User: What chemical problem does this site on the periplasmic divalent cation tolerance protein from Pseudomonadota pose for an antibody?

Reply: It mixes acidic side chains with aromatic rings and greasy patches across helices, strands and loops. A binder has to cover the nonpolar parts while finding partners for the polar groups it buries. Every structure and binding outcome here comes from computation, not measurement.

User: The target sequence is: MHSQYIQLQVTVNDRKLAEQLIRALLQKRLIACGQCLPKMDSYYQWQGKIAIDEEYLLLLKTRRQHYQAAEQMIIKHHPYETPEIIATDIAVGHKAYLTWIQDET

The starting antibody Fv is: VH: EVQLVESGGGLVQPGGSLRLSCAASGFSVNDIGIHWVRQAPGKGLEWVAYIRARYGITSYADSVKGRFTISADTSKNTAYLQMNSLRAEDTAVYYCARPGGGKKPEPAYWGQGTLVTVSS VL: DIQMTQSPSSLSASVGDRVTITCRASQSIDNNLAWYQQKPGKAPKLLIYSASTLQSGVPSRFSGSRSGTDFTLTISSLQPEDFATYYCQQVVFISTTFGQGTKVEIK

The two are predicted to dock like this:
Amino acid sequence: MHSQYIQLQVTVNDRKLAEQLIRALLQKRLIACGQCLPKMDSYYQWQGKIAIDEEYLLLLKTRRQHYQAAEQMIIKHHPYETPEIIATDIAVGHKAYLTWIQDET
Amino acid sequence: EVQLVESGGGLVQPGGSLRLSCAASGFSVNDIGIHWVRQAPGKGLEWVAYIRARYGITSYADSVKGRFTISADTSKNTAYLQMNSLRAEDTAVYYCARPGGGKKPEPAYWGQGTLVTVSS
Amino acid sequence: DIQMTQSPSSLSASVGDRVTITCRASQSIDNNLAWYQQKPGKAPKLLIYSASTLQSGVPSRFSGSRSGTDFTLTISSLQPEDFATYYCQQVVFISTTFGQGTKVEIK
């Protein structure tokens, strides 16, 4: 059983790109809310070595039905060939907040 | 081994059309985006266009919007640049290139280039 | 649109010299900058990505650094094969831009 409500997690390499993505998604009502966390170090495997890059994590609140359209919007503007775009279920939440996500998407 | 091979360059009259090909090997054009970058004689590099075939995403420099169309045929593993309404300032060596993959957006693999000359 | 301004447009140096080339972005681009080397009649070759990380197979005499919106490519000891034109490139957006190029000539 999957929740109607999801949080997307997206990483980007630039704060202005983060703002652009969040604004575009809000304008299309594909998300109700987005946060851009402070700059972080990302560690990952690349060509047999551990690479380190500075990135920003986006947390985006929406409904499951909007996942595919949100993913497409993100890919359209994202410079990475393989961007991190994943979703987790919101298992429980404050009812008024969840209702608000529904109303704004 | 990743390879990109451009073809289709040549001499063309102003206002004419030409289609460039970028034949890829060692990867699928459906899985990695393709850039076109040009260089006028004695000048610097200028980005022209980009395609992500899997997602149907295309992007163009302002200098070529409305005149150039980038496309891909995944069954032939080839990207194309259709150039219409050509002008003298489109004279350049045209390169196709692809990124390293993953989180690496910068073009890391380049073809040898094909020369397009637009002259009366 | 992000402009990338390189300086100098050309320079002359001797084998063994330390050479520096600068690139300034018109706005913040964090570390989203690449450097390329291009020899006459050849395609560009990626040297450095993420402002300071060497591409595989690139000699360690090349290095990159960033101070705010100013980026520097350094060749610690110029070799004869380093005659080339060098370009910076911003990679923040899909619609990427290159600097104007810096031609390095040996005296």
């Amino acid at each position: 059983m999957h929740s109607q409500y999801i949080q997307l997690q997206v990483t980007v390499n630039d704060r202005k790109l983060a703002e652009q993505l969040i604004r575009a998604l809000l304008q299309k009502r594909l998300i109700a809310c987005g946060q851009c966390l402070p700059k972080m170090d990302s560690y990952y495997q690349w060509q047999g070595k551990i690479a380190i890059d500075e990135e920003y994590l986006l947390l985006l609140k929406t409904r499951r039905q909007h996942y595919q359209a949100a993913e497409q919007m993100i890919i359209k503007h994202h410079p990475y060939e393989t961007p991190e775009i994943i979703a987790t279920d919101i298992a429980v939440g404050h009812k008024a907040y969840l209702t608000w996500i529904q109303d704004e998407t | 081994e990743v390879q990109l091979v451009e073809s289709g360059g040549g001499l063309v009259q102003p206002g004419g059309s030409l289609r460039l090909s970028c034949a890829a090997s060692g990867f699928s054009v459906n899985d990695i985006g393709i850039h076109w970058v040009r260089q006028a004689p004695g000048k610097g590099l200028e980005w022209v266009a980009y395609i992500r075939a899997r997602y149907g995403i295309t992007s163009y420099a302002d200098s070529v919007k409305g005149r150039f169309t980038i496309s891909a045929d995944t069954s032939k593993n080839t990207a194309y640049l259709q150039m219409n309404s050509l002008r003298a300032e489109d004279t350049a060596v045209y390169y196709c290139a692809r990124p390293g993959g993953g989180k690496k957006p910068e073009p890391a693999y380049w073809g040898q280039g094909t020369l397009v000359t637009v002259s009366s | 649109d992000i402009q990338m301004t390189q300086s100098p447009s050309s320079l002359s140096a001797s084998v063994g010299d330390r050479v520096t080339i600068t690139c300034r972005a018109s706005q913040s681009i964090d570390n989203n900058l690449a450097w390329y080397q291009q020899k006459p009649g050849k395609a560009p070759k990626l040297l450095i990505y993420s402002a300071s990380t060497l591409q595989s197979g690139v000699p360690s005499r090349f290095s990159g650094s960033r101070s705010g919106t100013d980026f520097t490519l350094t060749i610690s000891s110029l070799q004869p094969e380093d005659f080339a034109t060098y370009y910076c490139q911003q990679v923040v957006f899909i619609s990427t831009t290159f600097g104007q190029g810096t031609k390095v000539e040996i005296k």

HC and LC mark the binder's heavy and light chains, each numbered sequentially. Each trial is compared with the parent sequence, the best design so far. What happens with LC Asp30Asn + LC Val91Thr?

Reply: LC Asp30 forms a salt bridge with target Lys39 and a hydrogen bond with Tyr56, but sits near the like charge of Asp14. LC Val91 only grazes target Asn13 and Pro79. By the model, the pair is about as likely to bind, so the parent sequence stays. LC Asn30 hydrogen bonds to target Tyr56 and the Asn13 backbone, while LC Thr91 remains marginal. Removing the charge gives up both an attraction and a repulsion, which may cancel.

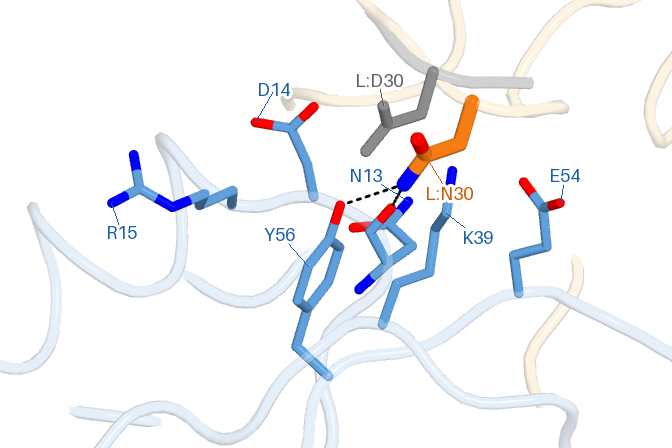
LC Asp30Asn near target Asn13, Asp14, Lys39 and Tyr56, with the old side chain gray, the new one orange and target residues blue. Here and below, any dashes link polar atoms that lie close in one sampled model; a bond that most other predictions lack is treated as absent in the text.

User: What about the neighboring mutation, LC Asn31Trp?

Reply: LC Asn31 hydrogen bonds to target Glu54. Tryptophan makes the design less likely to bind in the model, and it is dropped. No reliable pose emerges, but a bulky ring is plausibly a poor substitute for a small amide beside a carboxylate.

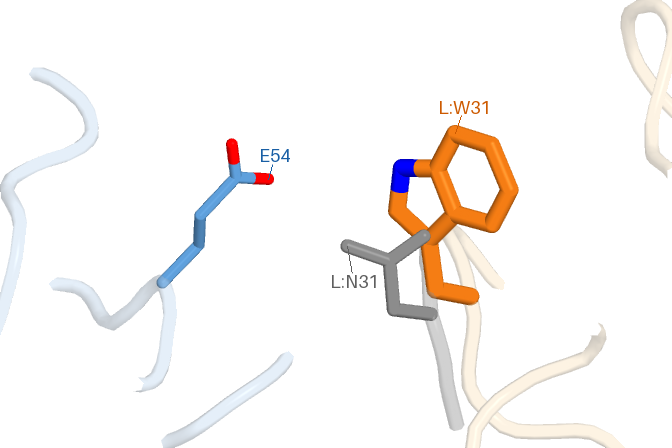
LC Asn31Trp beside target Glu54.

User: How does HC Arg52Trp + HC Tyr55Thr fare?

Reply: In CDR-H2, Arg52 lies against target Glu81, forming a salt bridge and a hydrogen bond to its backbone. HC Tyr55 rests on target Ile75. The model finds this variant far less likely to bind, so it is discarded. Its placement is uncertain. Losing the positive partner of Glu81 is a likely cause, though the two mutations cannot be separated here.

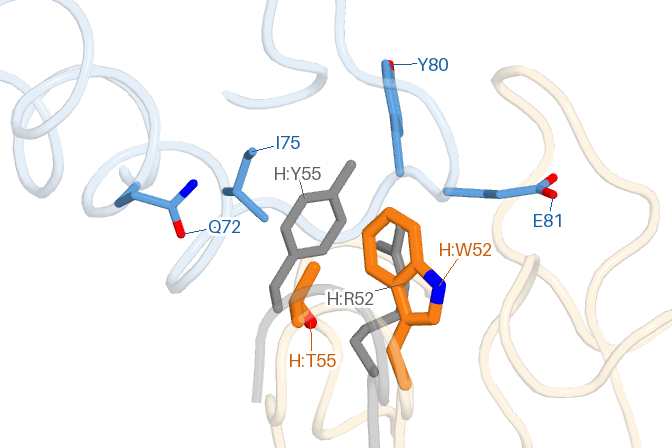
HC Arg52Trp + HC Tyr55Thr with target Gln72, Ile75, Tyr80 and Glu81.

User: And HC Tyr55Phe on its own?

Reply: This removes the hydroxyl from the ring lying on target Ile75. The predicted likelihood of binding hardly moves, and the parent sequence stands. HC Phe55 covers the same isoleucine, suggesting that the hydroxyl adds little.

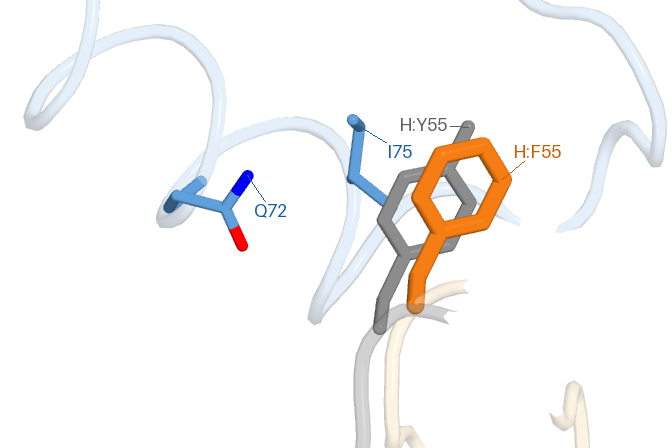
HC Tyr55Phe next to target Gln72 and Ile75.

User: What does LC Phe93Asp do?

Reply: LC Phe93, in CDR-L3, leans on Leu17 and Gln20 of a target helix. With aspartate, binding is less likely by the model, so phenylalanine stays. The complex is too uncertain to read contacts from. A short, charged side chain would presumably cover the leucine poorly and be costly to pull out of water.

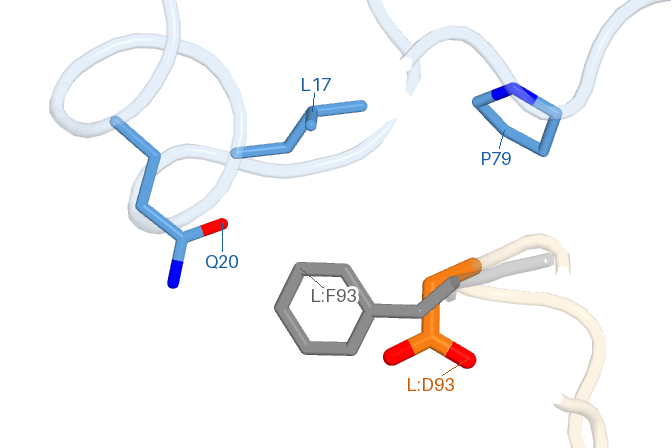
LC Phe93Asp with target Leu17, Gln20 and Pro79.

User: How about LC Gln27Ala + LC Asn32Asp?

Reply: LC Gln27 just brushes target Lys16. LC Asn32 sits against target Asn13, hydrogen bonding to its side chain and backbone. The model rates the variant about equally likely to bind, and neither mutation is kept. LC Ala27 stays peripheral. LC Asp32 keeps the side-chain bond, loses the backbone bond and meets the like charge of target Asp14. LC Asp30 also loses its salt bridge. New contacts may compensate: the LC Val91 backbone bonds to target Asn13, and LC Ile94 reaches target Pro79.

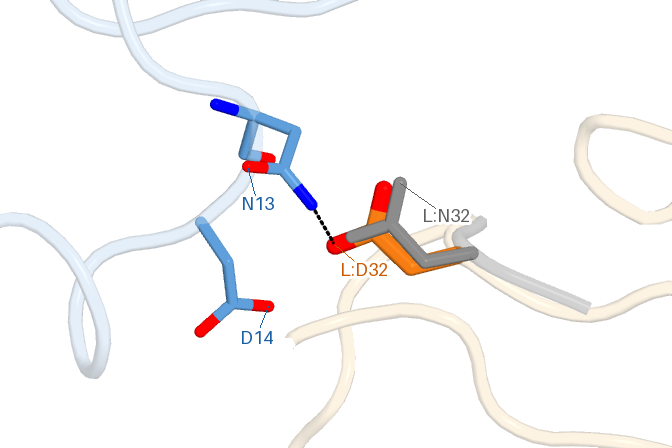
LC Asn32Asp beside target Asn13 and Asp14.

User: What comes of HC Lys104Arg + LC Tyr49Glu?

Reply: Both original residues lie against target Trp46. HC Lys104, in CDR-H3, also hydrogen bonds to target Tyr44 and pairs with Asp53. This combination comes out less likely to bind in the model and is set aside. Yet HC Arg104 keeps the lysine's interactions, and LC Glu49 trades packing for a hydrogen bond to Trp46. The contacts do not clearly explain the decline, and either mutation could be responsible.

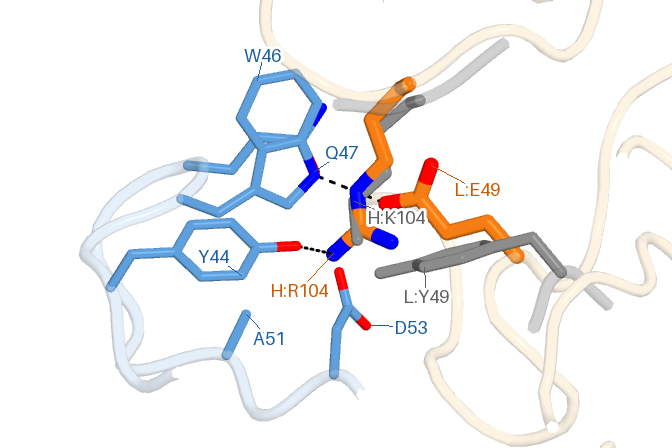
HC Lys104Arg + LC Tyr49Glu with target Tyr44, Trp46, Gln47 and Asp53.

User: And HC Lys104Ile + LC Ile94Glu?

Reply: HC Lys104 again starts out engaging target Tyr44, Trp46 and Asp53, while LC Ile94 rests on target His78. Binding becomes far less likely, by the model, and the parent sequence is retained. There is no dependable pose. Isoleucine cannot supply the lysine's salt bridge or hydrogen bond, and glutamate puts a charge where a nonpolar group sat. Either could account for the loss.

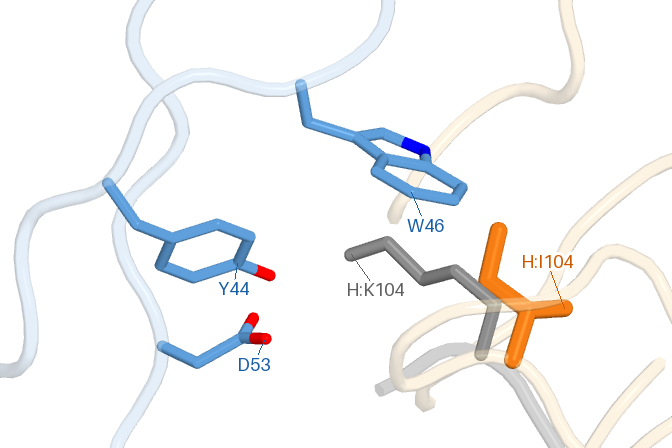
HC Lys104Ile with target Tyr44, Trp46 and Asp53.

User: What is the effect of HC Tyr55Gln?

Reply: It replaces the ring on target Ile75 with a flexible amide. The model sees it as neither more nor less likely to bind, so tyrosine remains. HC Gln55 still lies on Ile75, while HC Arg52 gains a bond to that residue's backbone and loses its packing on target Glu81. With phenylalanine and glutamine both tolerated, the position seems to need no particular ring or hydroxyl.

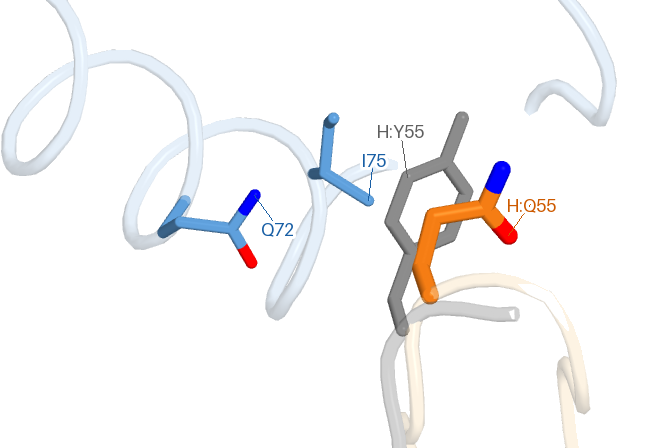
HC Tyr55Gln near target Gln72 and Ile75.

User: What about HC Pro99Val?

Reply: HC Pro99, near the start of CDR-H3, sits against target Glu81. The valine variant is predicted to be less likely to bind and is not adopted. No trustworthy structure shows why. Both residues are small and nonpolar, so proline's restraint on the loop backbone may be what matters.

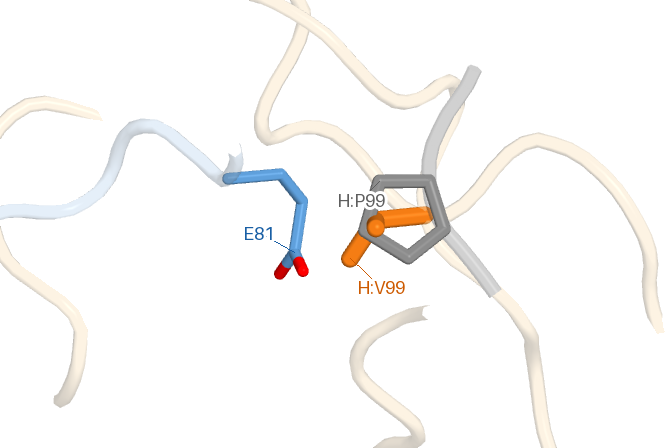
HC Pro99Val beside target Glu81.

User: How does HC Gly100Leu + LC Asp30Thr turn out?

Reply: HC Gly100 has no consistent target contact. LC Asp30 pairs with target Lys39 and bonds to Tyr56, close to the negative Asp14. By the model, this design is more likely to bind, and it becomes the parent sequence.

HC Leu100 now lies on target Trp46, which also gains a hydrogen bond with LC Tyr49. LC Thr30 gives up the Lys39 and Tyr56 interactions, bonds to the target Asn13 backbone and nestles against Asp14. LC Arg66 no longer sits near the like charge of target Lys39. Covering the tryptophan and easing repulsion could both help. The earlier trial containing LC Asp30Asn suggests that neutralizing this position may not suffice, but neither mutation is tested alone.

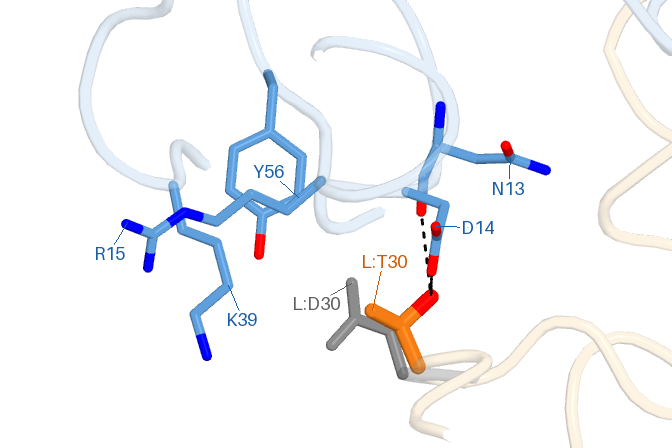
LC Asp30Thr with target Asn13, Asp14, Lys39 and Tyr56.

User: On that parent sequence, what does HC Asp31Glu + HC Gly101Leu do?

Reply: HC Asp31 only skims target Glu81, and HC Gly101 lightly touches Trp46 and Glu81. The pair leaves the antibody far less likely to bind in the model, so both are rejected. No pose is convincing. Leucine may crowd the loop or forbid a backbone shape that glycine allows, and the longer acid may approach Glu81 too closely.

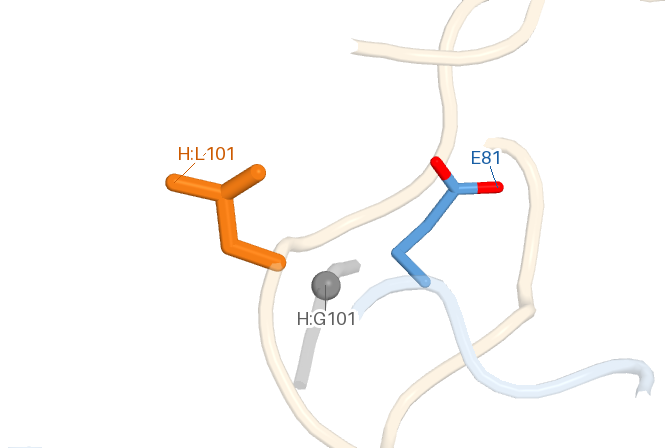
HC Gly101Leu near target Glu81.

User: And LC Phe93Tyr?

Reply: This adds a hydroxyl to the ring lying on target Leu17 and Gln20. The model judges the result more likely to bind, making it the new parent sequence. LC Tyr93 holds on to Leu17 but not Gln20, and its hydroxyl shows no bond to the target. Elsewhere, HC Arg52 bonds to the target Pro79 backbone and LC Arg66 pairs with target Glu54. The benefit may therefore come from a small shift in how the antibody sits.

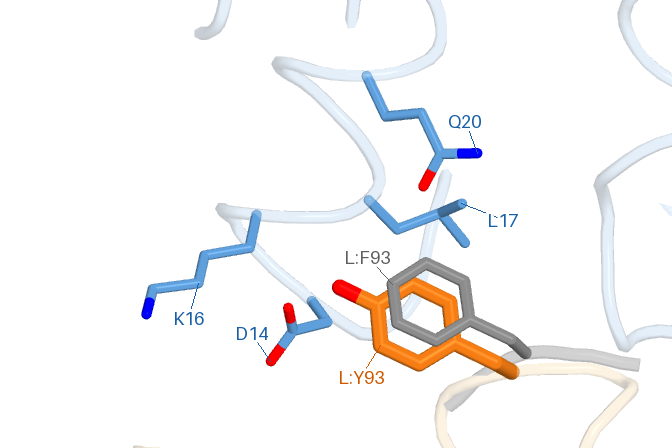
LC Phe93Tyr with target Asp14, Lys16, Leu17 and Gln20.

User: What happens with HC Ile57Ala + LC Tyr93Phe?

Reply: HC Ile57 presses on target Ile75 and Lys76, and LC Tyr93 lies on target Leu17. Binding is more likely with this pair, according to the model, and both mutations are carried forward.

HC Ala57 scarcely reaches target Lys76, but the HC Thr58 backbone now hydrogen bonds to that residue. LC Phe93 covers target Lys16, Leu17 and Gln20, LC Gln27 settles against Lys16, and the LC Thr30 backbone bonds to target Asp14. With phenylalanine restored, this design differs from the parent sequence of two trials ago only by HC Ile57Ala, which points to alanine as the useful change. The smaller side chain probably lets CDR-H2 approach the target helix more closely.

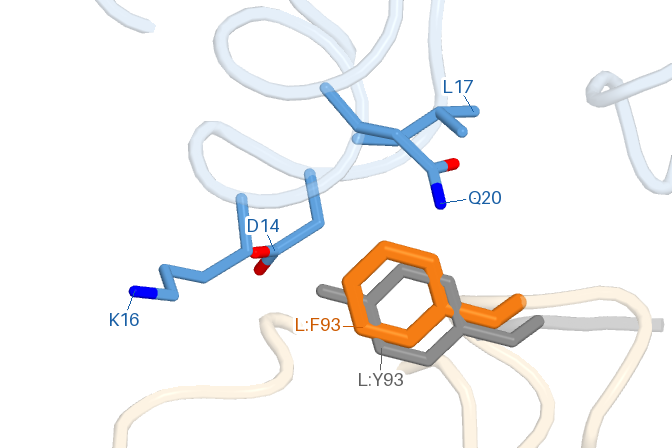
LC Tyr93Phe with target Asp14, Lys16, Leu17 and Gln20.

User: What about HC Arg52His?

Reply: HC Arg52 now forms its salt bridge with target Glu81 while bonding to the backbones of Ile75, His78, Pro79 and Tyr80. Histidine makes the design far less likely to bind, by the model, so arginine stays. HC His52 manages only a hydrogen bond to Glu81. The bonds from HC Thr58 to target Lys76 and from LC Thr30 to target Asp14 also disappear. Histidine is shorter and usually neutral, so it probably cannot organize this loop as arginine does. The same reasoning fits the earlier variant containing tryptophan.

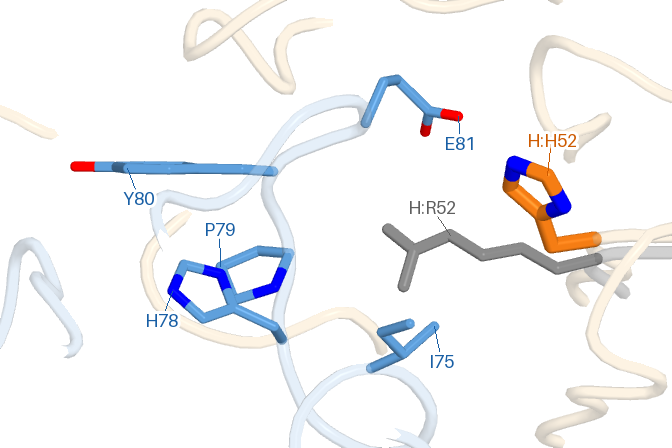
HC Arg52His with target Ile75, His78, Pro79, Tyr80 and Glu81.

User: Which design is best overall?

Reply: The one carrying HC Ile57Ala + HC Gly100Leu + LC Asp30Thr. By the model, it is far more likely to bind than the starting antibody, and its interface is predicted with confidence.

Its sequence is: VH: EVQLVESGGGLVQPGGSLRLSCAASGFSVNDIGIHWVRQAPGKGLEWVAYIRARYGATSYADSVKGRFTISADTSKNTAYLQMNSLRAEDTAVYYCARPLGGKKPEPAYWGQGTLVTVSS VL: DIQMTQSPSSLSASVGDRVTITCRASQSITNNLAWYQQKPGKAPKLLIYSASTLQSGVPSRFSGSRSGTDFTLTISSLQPEDFATYYCQQVVFISTTFGQGTKVEIK

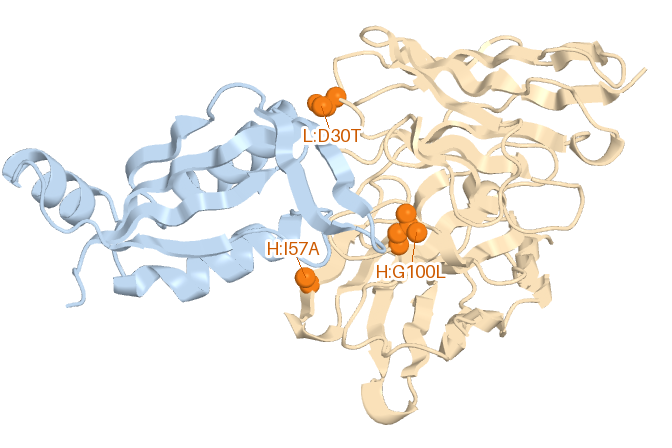
The whole final complex, with the target pale blue, the binder pale orange and the side chains that differ from the start as orange spheres.

User: What does this target want from a binder?

Reply: The predictions favor a close grip on the target loop around Glu81. Arginine at HC 52 supplies charge and backbone hydrogen bonds, supported by HC Tyr50, HC Pro99 and the backbones of HC Gly33 and Gly102. On the target strands, HC Lys103 and Lys104 pair with Glu55 and Asp53 while lying against aromatic rings, and HC Leu100 adds nonpolar cover on Trp46.

They also favor an aromatic ring at LC 93 over target Leu17, a small side chain at HC 57, and small, neutral polar residues at LC 30 to 32 around target Asn13, Asp14 and Glu54. HC 55 tolerates several side chains that reach target Ile75.

The predictions argue against replacing HC Arg52 or Pro99, putting a bulky ring at LC 31, or placing an acid at LC 93. With less certainty, because these mutations come only in pairs, they discourage changing HC Lys104, enlarging HC Asp31 or Gly101, and introducing acids at LC 49 or 94.